# Fitting a two-helix binder to the loops of a flavodoxin-like domain

A protein surface made of loops and short stretches of helix poses a mixed chemical problem. Nonpolar side chains lie beside charged ones and beside backbone groups that need hydrogen bonds. A binder must cover the oily parts without stripping water from polar groups that it cannot then satisfy.

The target here is the flavodoxin-like domain of S-adenosyl-L-methionine-dependent tRNA 4-demethylwyosine synthase from Arabidopsis thaliana, and the binder is a 65-residue miniprotein. All structures and binding outcomes here are computational predictions, and none has been measured.

Target sequence: GKIFFISQTGTAKALAQRLHELCASNDIAFDIVDPHSYEPEDLPKETLVLFIASTWDGGKPPKNGEFLVNWLGESAEDFRVGSLLLSDCKFAVFGVGSRAYGESYNAVAKELSSRMIGLGGLEMIPVGEGDVDDGELDRAFQDWCDGVI

Starting binder: QLFQIIQTIKQLDFVDSKLQKAVSKFRRSSDGEERKEIRDIIRELLKMWRKLARQLIALIEEAAQ

Predicted complex (target, then binder):
């Protein structure tokens, strides 16, 4: 499986490394992937994908994930792209955000979930909602990890 | 159960949106090969819609027990 980190400040990457370690301790092999260097057209080949995604200012994805997120959106809305394109792919999303952004709180994670579903992806658990400002980020992340593993 | 019901509804919304776009493009297309291609896509979207609708009915019946 693959763990994608979509990160501007490094928090999502650090959580991806923790998730990788937890999965390895449960004999579940994952590659940590920077989506900047990933070809989105390879995504239908994946059977298990985990996203850890920061929401940047205005609800925008960090630059390293912008191409993948945009590709997913275009594909999910394109009637020529099969709605079962990702039907063999199980996935889960954890968001890293702040309630200070209001309606943009974890928008990237929620958008990833919606677009993966639109392409037939099998969401394992509800989107994890982390808040960097409430002192509960680590607990929210651990609870989400427990649901994934 | 509620989580999977919501997921299935979201999938139906995407299929419906794609159906509407495909029908709109079909009505505007004058190219015979494009029209055949879009018609085949519409058929596949309708099959998918029926599959998801049956899935949703089954999930709702399960939840009602």

The site comprises two segments of the target, Ser75 to Leu84 and Ser114 to Pro126. Throughout, residues numbered 75 or higher belong to the target, and those up to 65 belong to the binder. Each design is made from the current lead and compared with it, beginning with the starting binder.

## Target residue Leu84 and the Ile117 to Pro126 segment

The first design carries Met48Lys, in the binder's second helix, and is strongly disfavored by the calculation. Met48 rests against Ser83 and Leu84, whereas the lysine variant cannot be placed reliably on the target. Lysine is about as long as methionine but ends in a charge, which is probably costly to shield from water beside a leucine.

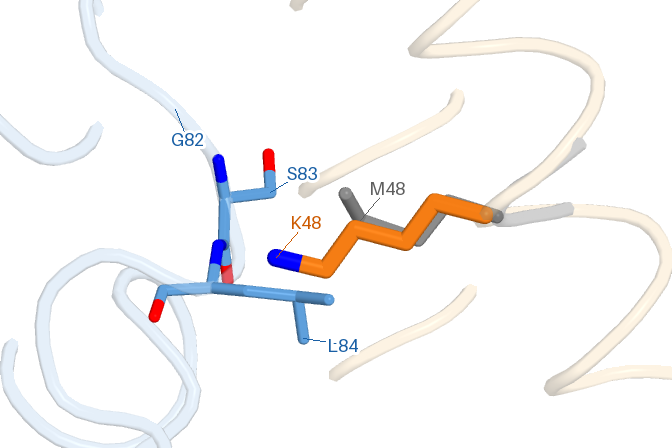
Met48Lys, overlaid on the earlier pose near Gly82, Ser83 and Leu84, with the old side chain gray, the new one orange and target residues blue. Each close-up shows one of several predicted models, with close polar atoms joined by dashes; a bond that most other predictions lack is treated as absent in the text.

Gln7Ile/Lys21Ala/Ala22Phe, all in the first helix, is predicted to be severely damaging. In the lead, Gln7 touches Ile117 and hydrogen-bonds to Glu123, Lys21 binds both the backbone and the carboxylate of Glu77, and Ala22 meets Phe79. The swaps remove polar groups and add a bulky ring, but with no dependable pose their effects cannot be separated.

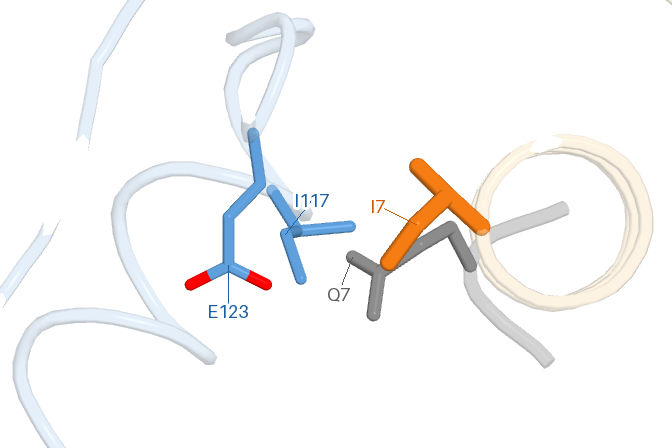
Gln7Ile with target residues Ile117 and Glu123.

Phe3Met, near the start of the first helix, is predicted to be neutral. The flexible methionine keeps the ring's contacts with Glu123, Ile125 and Pro126 and also reaches Met124. Elsewhere, Gln7 and Gln11 gain hydrogen bonds to the backbone of Glu123 and Ile117, while the Lys18–Ser83 bond and Lys21–Glu77 salt bridge disappear. An aromatic ring seems unnecessary here, but the lead stays unchanged.

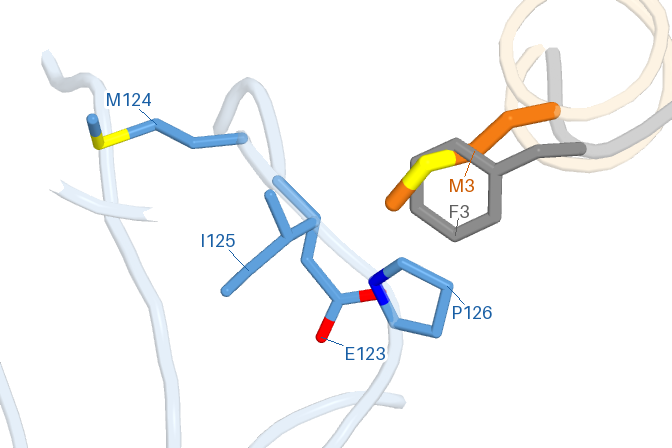
Phe3Met with target residues Glu123, Met124, Ile125 and Pro126.

For Lys10Phe/Ala22Gly/Gln55Lys, the predicted effect is negative. Phe10 lies against Ile117 as the lysine did, Gly22 nearly loses touch with Phe79, and Lys55, in the second helix, only grazes Leu122. Lys18 also lets go of Asp78 and Ser83. The same glutamine backbone bonds appear again, so they do not guarantee improvement. No single swap can be blamed.

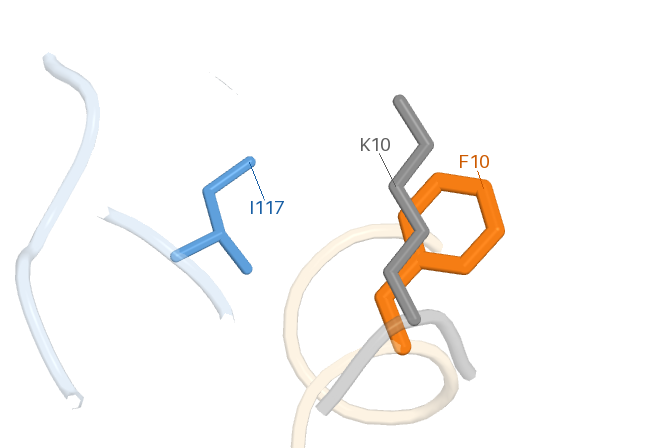
Lys10Phe with target residue Ile117.

## The target loop around Phe79

Leu45Asn, in the second helix, is predicted to be highly deleterious. Leu45 has only a glancing contact with Ser83, and the variant yields no trustworthy pose, so the contacts explain little. The leucine may help hold the binder's helices together, a role for which polar, helix-weakening asparagine is poorly suited.

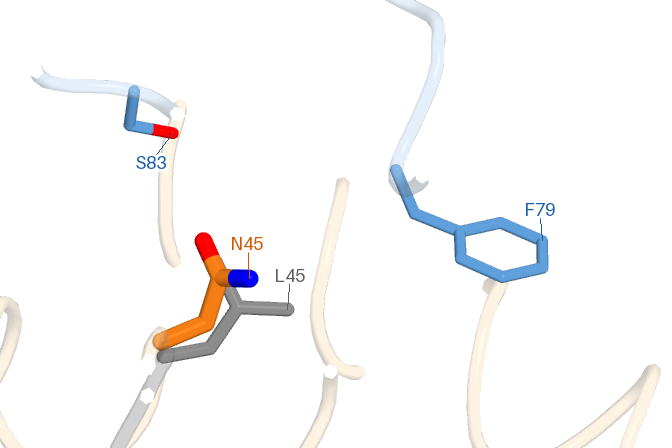
Leu45Asn, overlaid on the earlier pose near target residues Phe79 and Ser83.

The calculation heavily disfavors Lys18Val/Lys21Leu/Ile41Pro. Lys18 normally runs along Ala76, Asp78 and Phe79 and donates hydrogen bonds to Ser83 and the Val81 backbone. Lys21 engages Glu77, and Ile41 covers Phe79 and Arg80. The variant's placement is uncertain, and either the missing amino groups or a proline distorting the second helix could account for the loss.

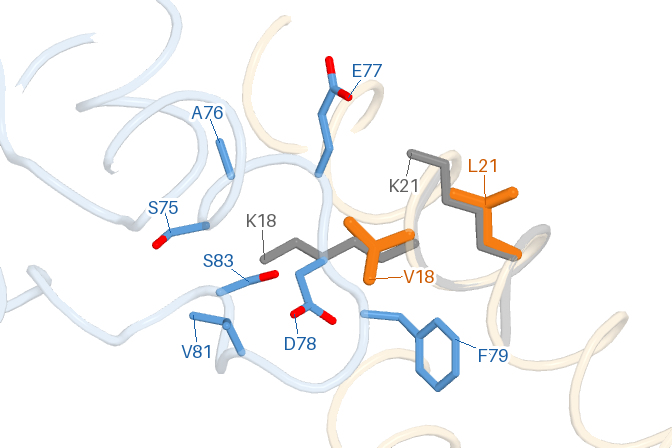
Lys18Val and Lys21Leu, overlaid on the earlier pose near target residues Ser75 to Phe79, Val81 and Ser83.

Phe3Leu/Lys18Arg/Glu34Gln is predicted to be damaging. Leu3 retains only Ile125, and uncharged Gln34, in the second helix, gives up the salt bridge to Arg80. Arg18 no longer lies along Ala76 and Asp78, but hydrogen-bonds to Ser83 and the backbone of Ser75, Ala76 and Val81. That attractive network may be outweighed by the other losses, although the arginine's own effect remains unknown.

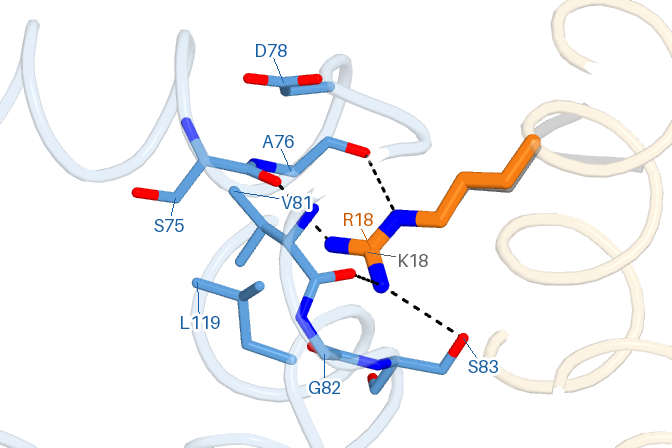
Lys18Arg with target residues including Ser75, Ala76, Val81 and Ser83.

With Ile38Lys, the predicted effect is strongly negative. Ile38 presses against Phe79 from the second helix, and the variant has no reliable bound arrangement. A likely explanation is that lysine brings a positive charge into a nonpolar contact, close to the like charge of Arg80.

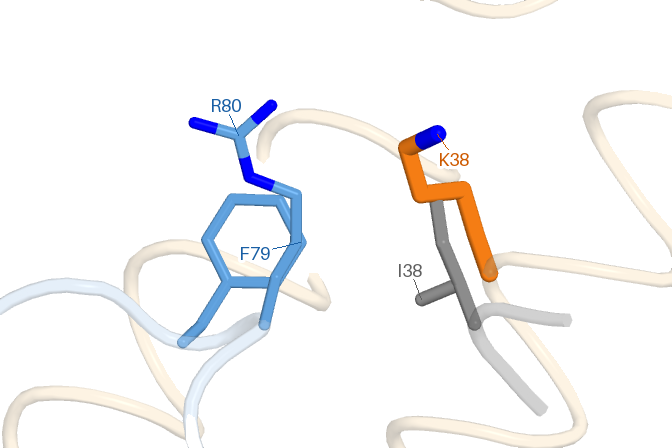
Ile38Lys with target residues Phe79 and Arg80.

Ile38Val is predicted to be tolerated, without displacing the current lead. Valine is one carbon smaller but still branched and nonpolar, and it preserves the contact with Phe79. Together, the two swaps suggest that hydrophobic character matters more here than exact size.

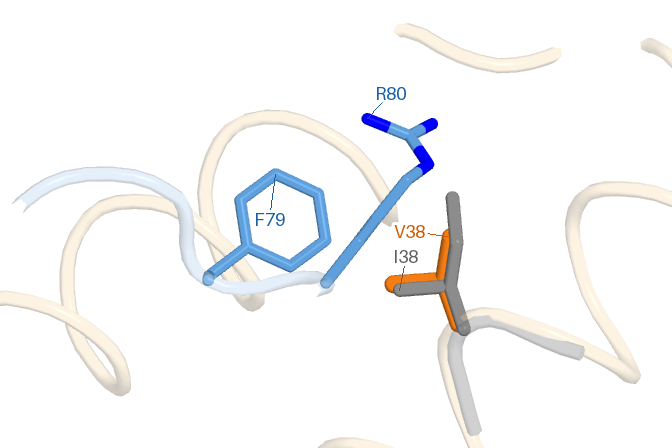
Ile38Val with target residues Phe79 and Arg80.

Lys18Ser is disfavored by the calculation. Serine still touches Phe79 but loses Ala76, Asp78 and the hydrogen bonds to Val81 and Ser83. A new bond from Gln11 to the Gly121 backbone does not compensate. Because this swap stands alone, it suggests that polarity is not enough at position 18: the donor needs a chain long enough to reach into the loop.

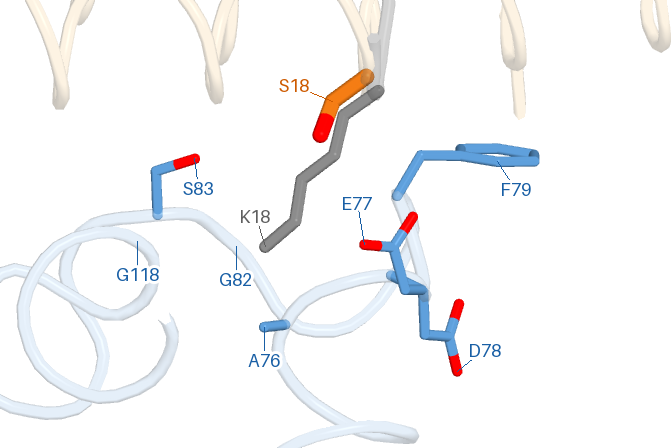
Lys18Ser with target residues including Ala76, Asp78, Phe79 and Ser83.

Lys25Arg, late in the first helix, is predicted to be neutral and is not retained. Arginine leans on Phe79 as lysine does, while bringing its charge near Arg80. Any repulsion appears small or offset, perhaps because water can reach both groups.

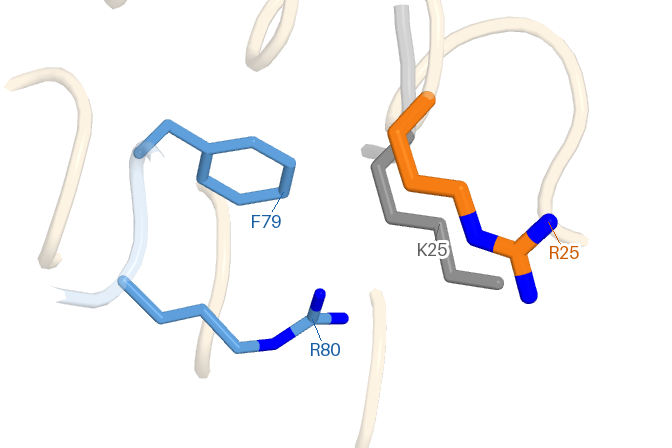
Lys25Arg with target residues Phe79 and Arg80.

The combination Lys10Gln/Lys18Arg/Ile41Thr is predicted to be deleterious. It alters the lead's contact with Ile117, its reach into the loop and its nonpolar cover over Phe79 and Arg80. The resulting pose is too uncertain to read. Arg18 now appears in two disfavored designs, but both contain other plausible causes, here including the smaller, more polar threonine.

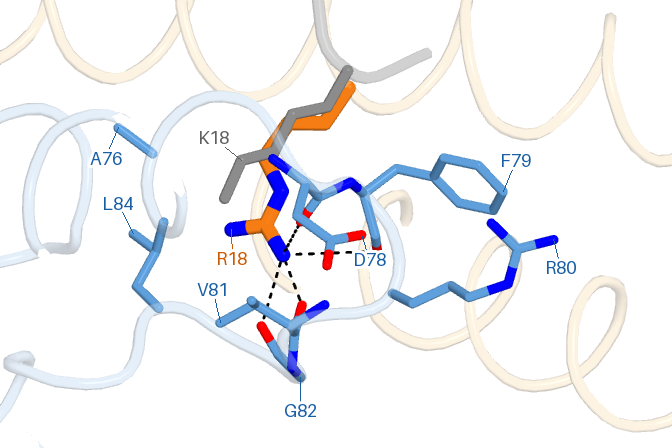
Lys18Arg with target residues including Ala76, Asp78, Phe79 and Val81.

Lys25Tyr makes essentially no predicted difference, and the lead stands. The tyrosine maintains contact with Phe79, although the Lys21–Glu77 salt bridge is lost. Since lysine, arginine and tyrosine perform alike, position 25 seems to need no particular charge to lie against the ring.

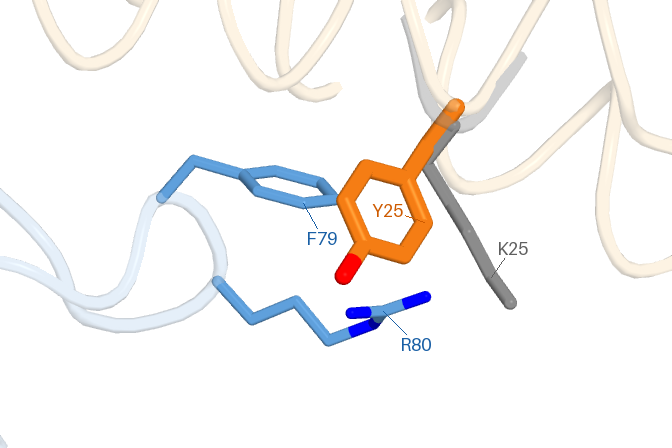
Lys25Tyr with target residues Phe79 and Arg80.

## The target's helical edge and the binder's periphery

For Phe14Leu, in the middle of the first helix, the calculation gives a large negative effect. Phe14 spans Ala76, Ser114 and Gly118, linking the two segments of the site, while the leucine variant has no convincing pose. Small residues such as alanine and glycine leave a shallow surface that a broad, flat ring can cover. Leucine is also hydrophobic but probably has the wrong shape.

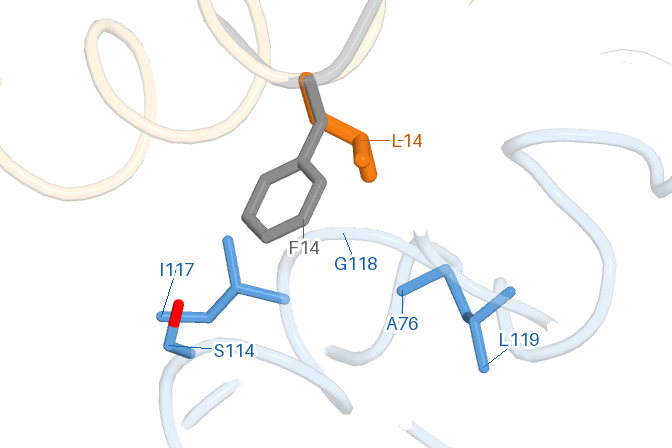
Phe14Leu, overlaid on the earlier pose near target residues Ala76, Ser114, Ile117, Gly118 and Leu119.

Glu33Ala, early in the second helix, is predicted to be tolerated but brings no gain and is set aside. Neither side chain makes a lasting contact with the target, which fits the lack of effect. The accompanying shift of Gln7 from Ile117 toward Glu123 appears inconsequential.

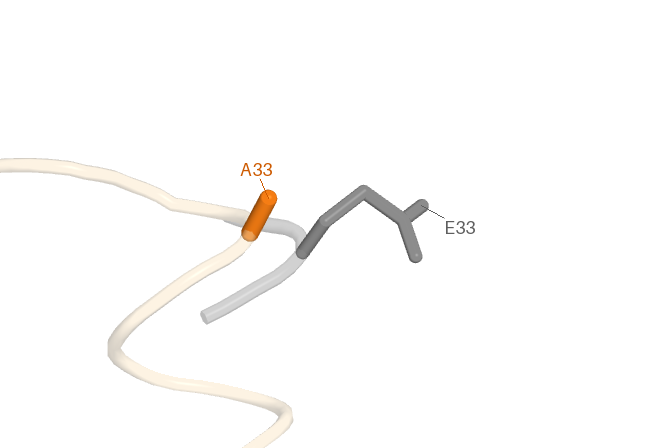
Glu33Ala, with no target residue close enough to be drawn.

Lys21Tyr is predicted to be damaging. It removes the amino group that binds the backbone and side chain of Glu77, and the variant's position on the target is doubtful. The salt bridge has already vanished from neutral designs, so the backbone hydrogen bond, or the fit of a slender chain, may be what matters more.

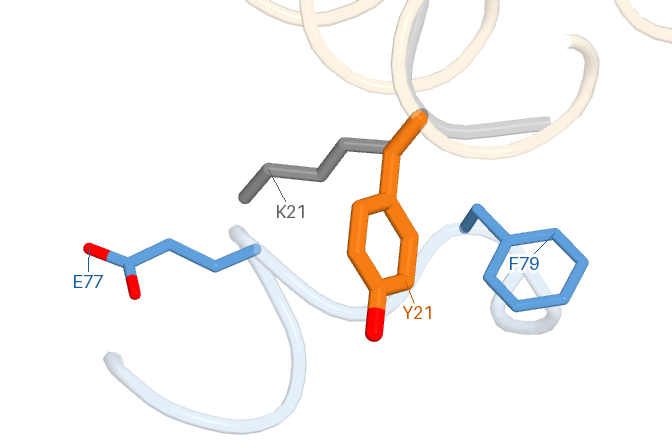
Lys21Tyr with target residues Glu77 and Phe79.

## Target residues Ser83 and Leu84 and the loop around Met124

Met48Ser is strongly favored by the calculation and becomes the current lead. Serine keeps the contact with Leu84 but withdraws from Ser83, which also loses its bond to Lys18. Gln7 and Gln11 gain their backbone bonds to Glu123 and Ile117, but these also occur in neutral and disfavored designs, so the contacts do not fully explain the gain. Given the result with lysine, a reasonable inference is that space is tight here and a small, uncharged residue lets the binder settle better.

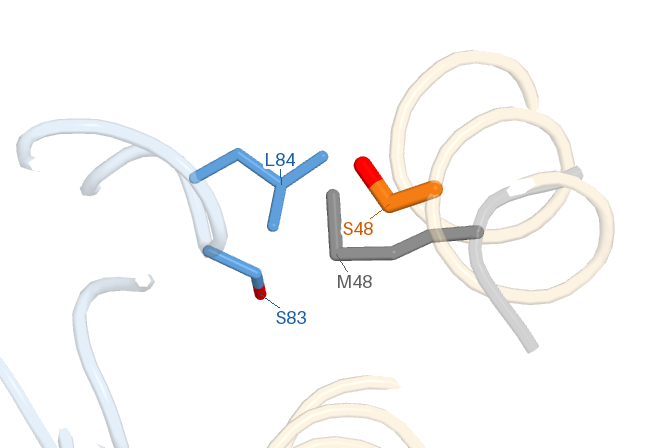
Met48Ser with target residues Ser83 and Leu84.

Added to this lead, Phe3Met/Val15Thr/Ala22Gly is predicted to be beneficial, and all three swaps are carried forward. Met3 again reaches Met124. In the first helix, Val15 only brushes Ser83, whereas the similarly shaped threonine sits against it and forms a hydrogen bond. Gly22 pulls back from Phe79, Gln11 gains contact with Gly120, and the Glu34–Arg80 salt bridge lapses. Thr15 is an appealing explanation, since it supplies a partner for the Ser83 hydroxyl, but it is never tested alone.

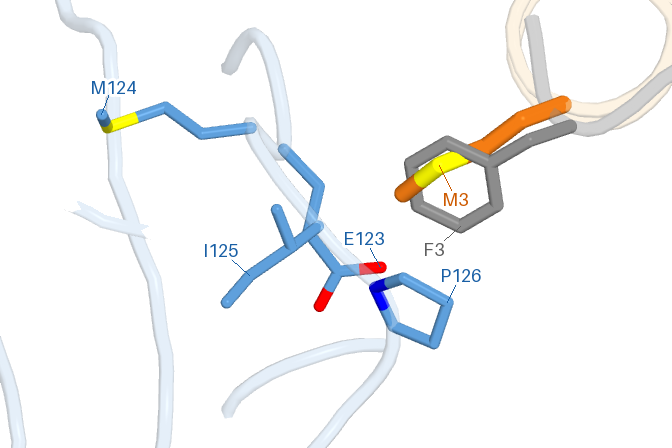
Phe3Met with target residues Glu123, Met124, Ile125 and Pro126.

Met3Tyr/Gly22Arg/Glu34Ile is predicted to be severely deleterious and is dropped. In the lead, Met3 follows the loop from Glu123 to Pro126, while Gly22 and Glu34 have only marginal contact with Phe79 and Arg80, respectively. The variant has no credible pose. Crowding by Arg22 would fit the earlier design containing Phe22, but neither result isolates that position.

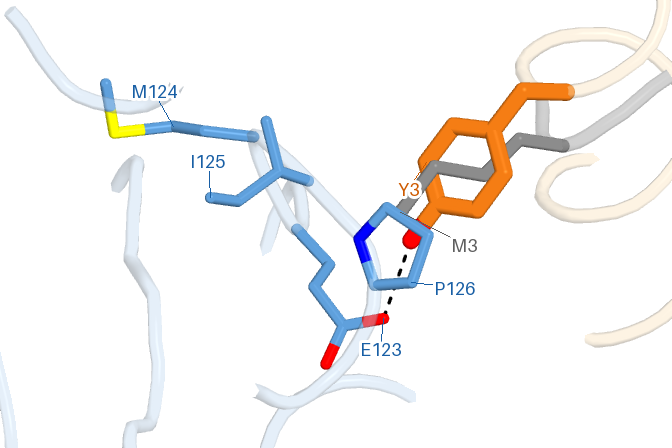
Met3Tyr with target residues Glu123, Met124, Ile125 and Pro126.

## The assembled interface

The best design overall carries Phe3Met/Val15Thr/Ala22Gly/Met48Ser. The calculation favors it over the starting binder by a wide margin and places it on the target with confidence.

Its sequence is: QLMQIIQTIKQLDFTDSKLQKGVSKFRRSSDGEERKEIRDIIRELLKSWRKLARQLIALIEEAAQ

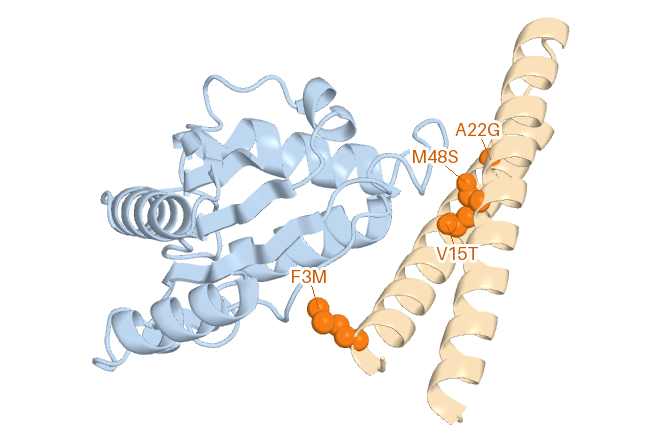
The whole final complex, with the target pale blue, the binder pale orange and the side chains that differ from the start as orange spheres.

The predictions favor nonpolar cover for the target's Phe79, supplied by Ile41 and by isoleucine or valine at position 38, with more latitude at position 25. They favor the ring of Phe14 over Ala76 and Gly118, and phenylalanine or methionine at position 3 along Glu123 to Pro126. Beside Leu84, which Leu52 also touches, small and uncharged Ser48 gives the largest predicted gain.

Among polar groups, the predictions favor long donors that reach the target's backbone: Lys18 to Ser75 and Val81, and Lys21 to Glu77. The modelled interface also uses Gln7 at Glu123, Gln11 at Ile117 and Gly121, Lys10 against Ile117, and Thr15 at Ser83, though their individual worth is untested. The salt bridges to Glu77 and Arg80 appear dispensable.

The swaps to avoid, on these predictions, are lysine at 38 or 48, asparagine at 45, leucine at 14, serine at 18 and tyrosine at 21. Bulk at position 22 and proline at 41 are also suspect, although that evidence comes only from combined swaps.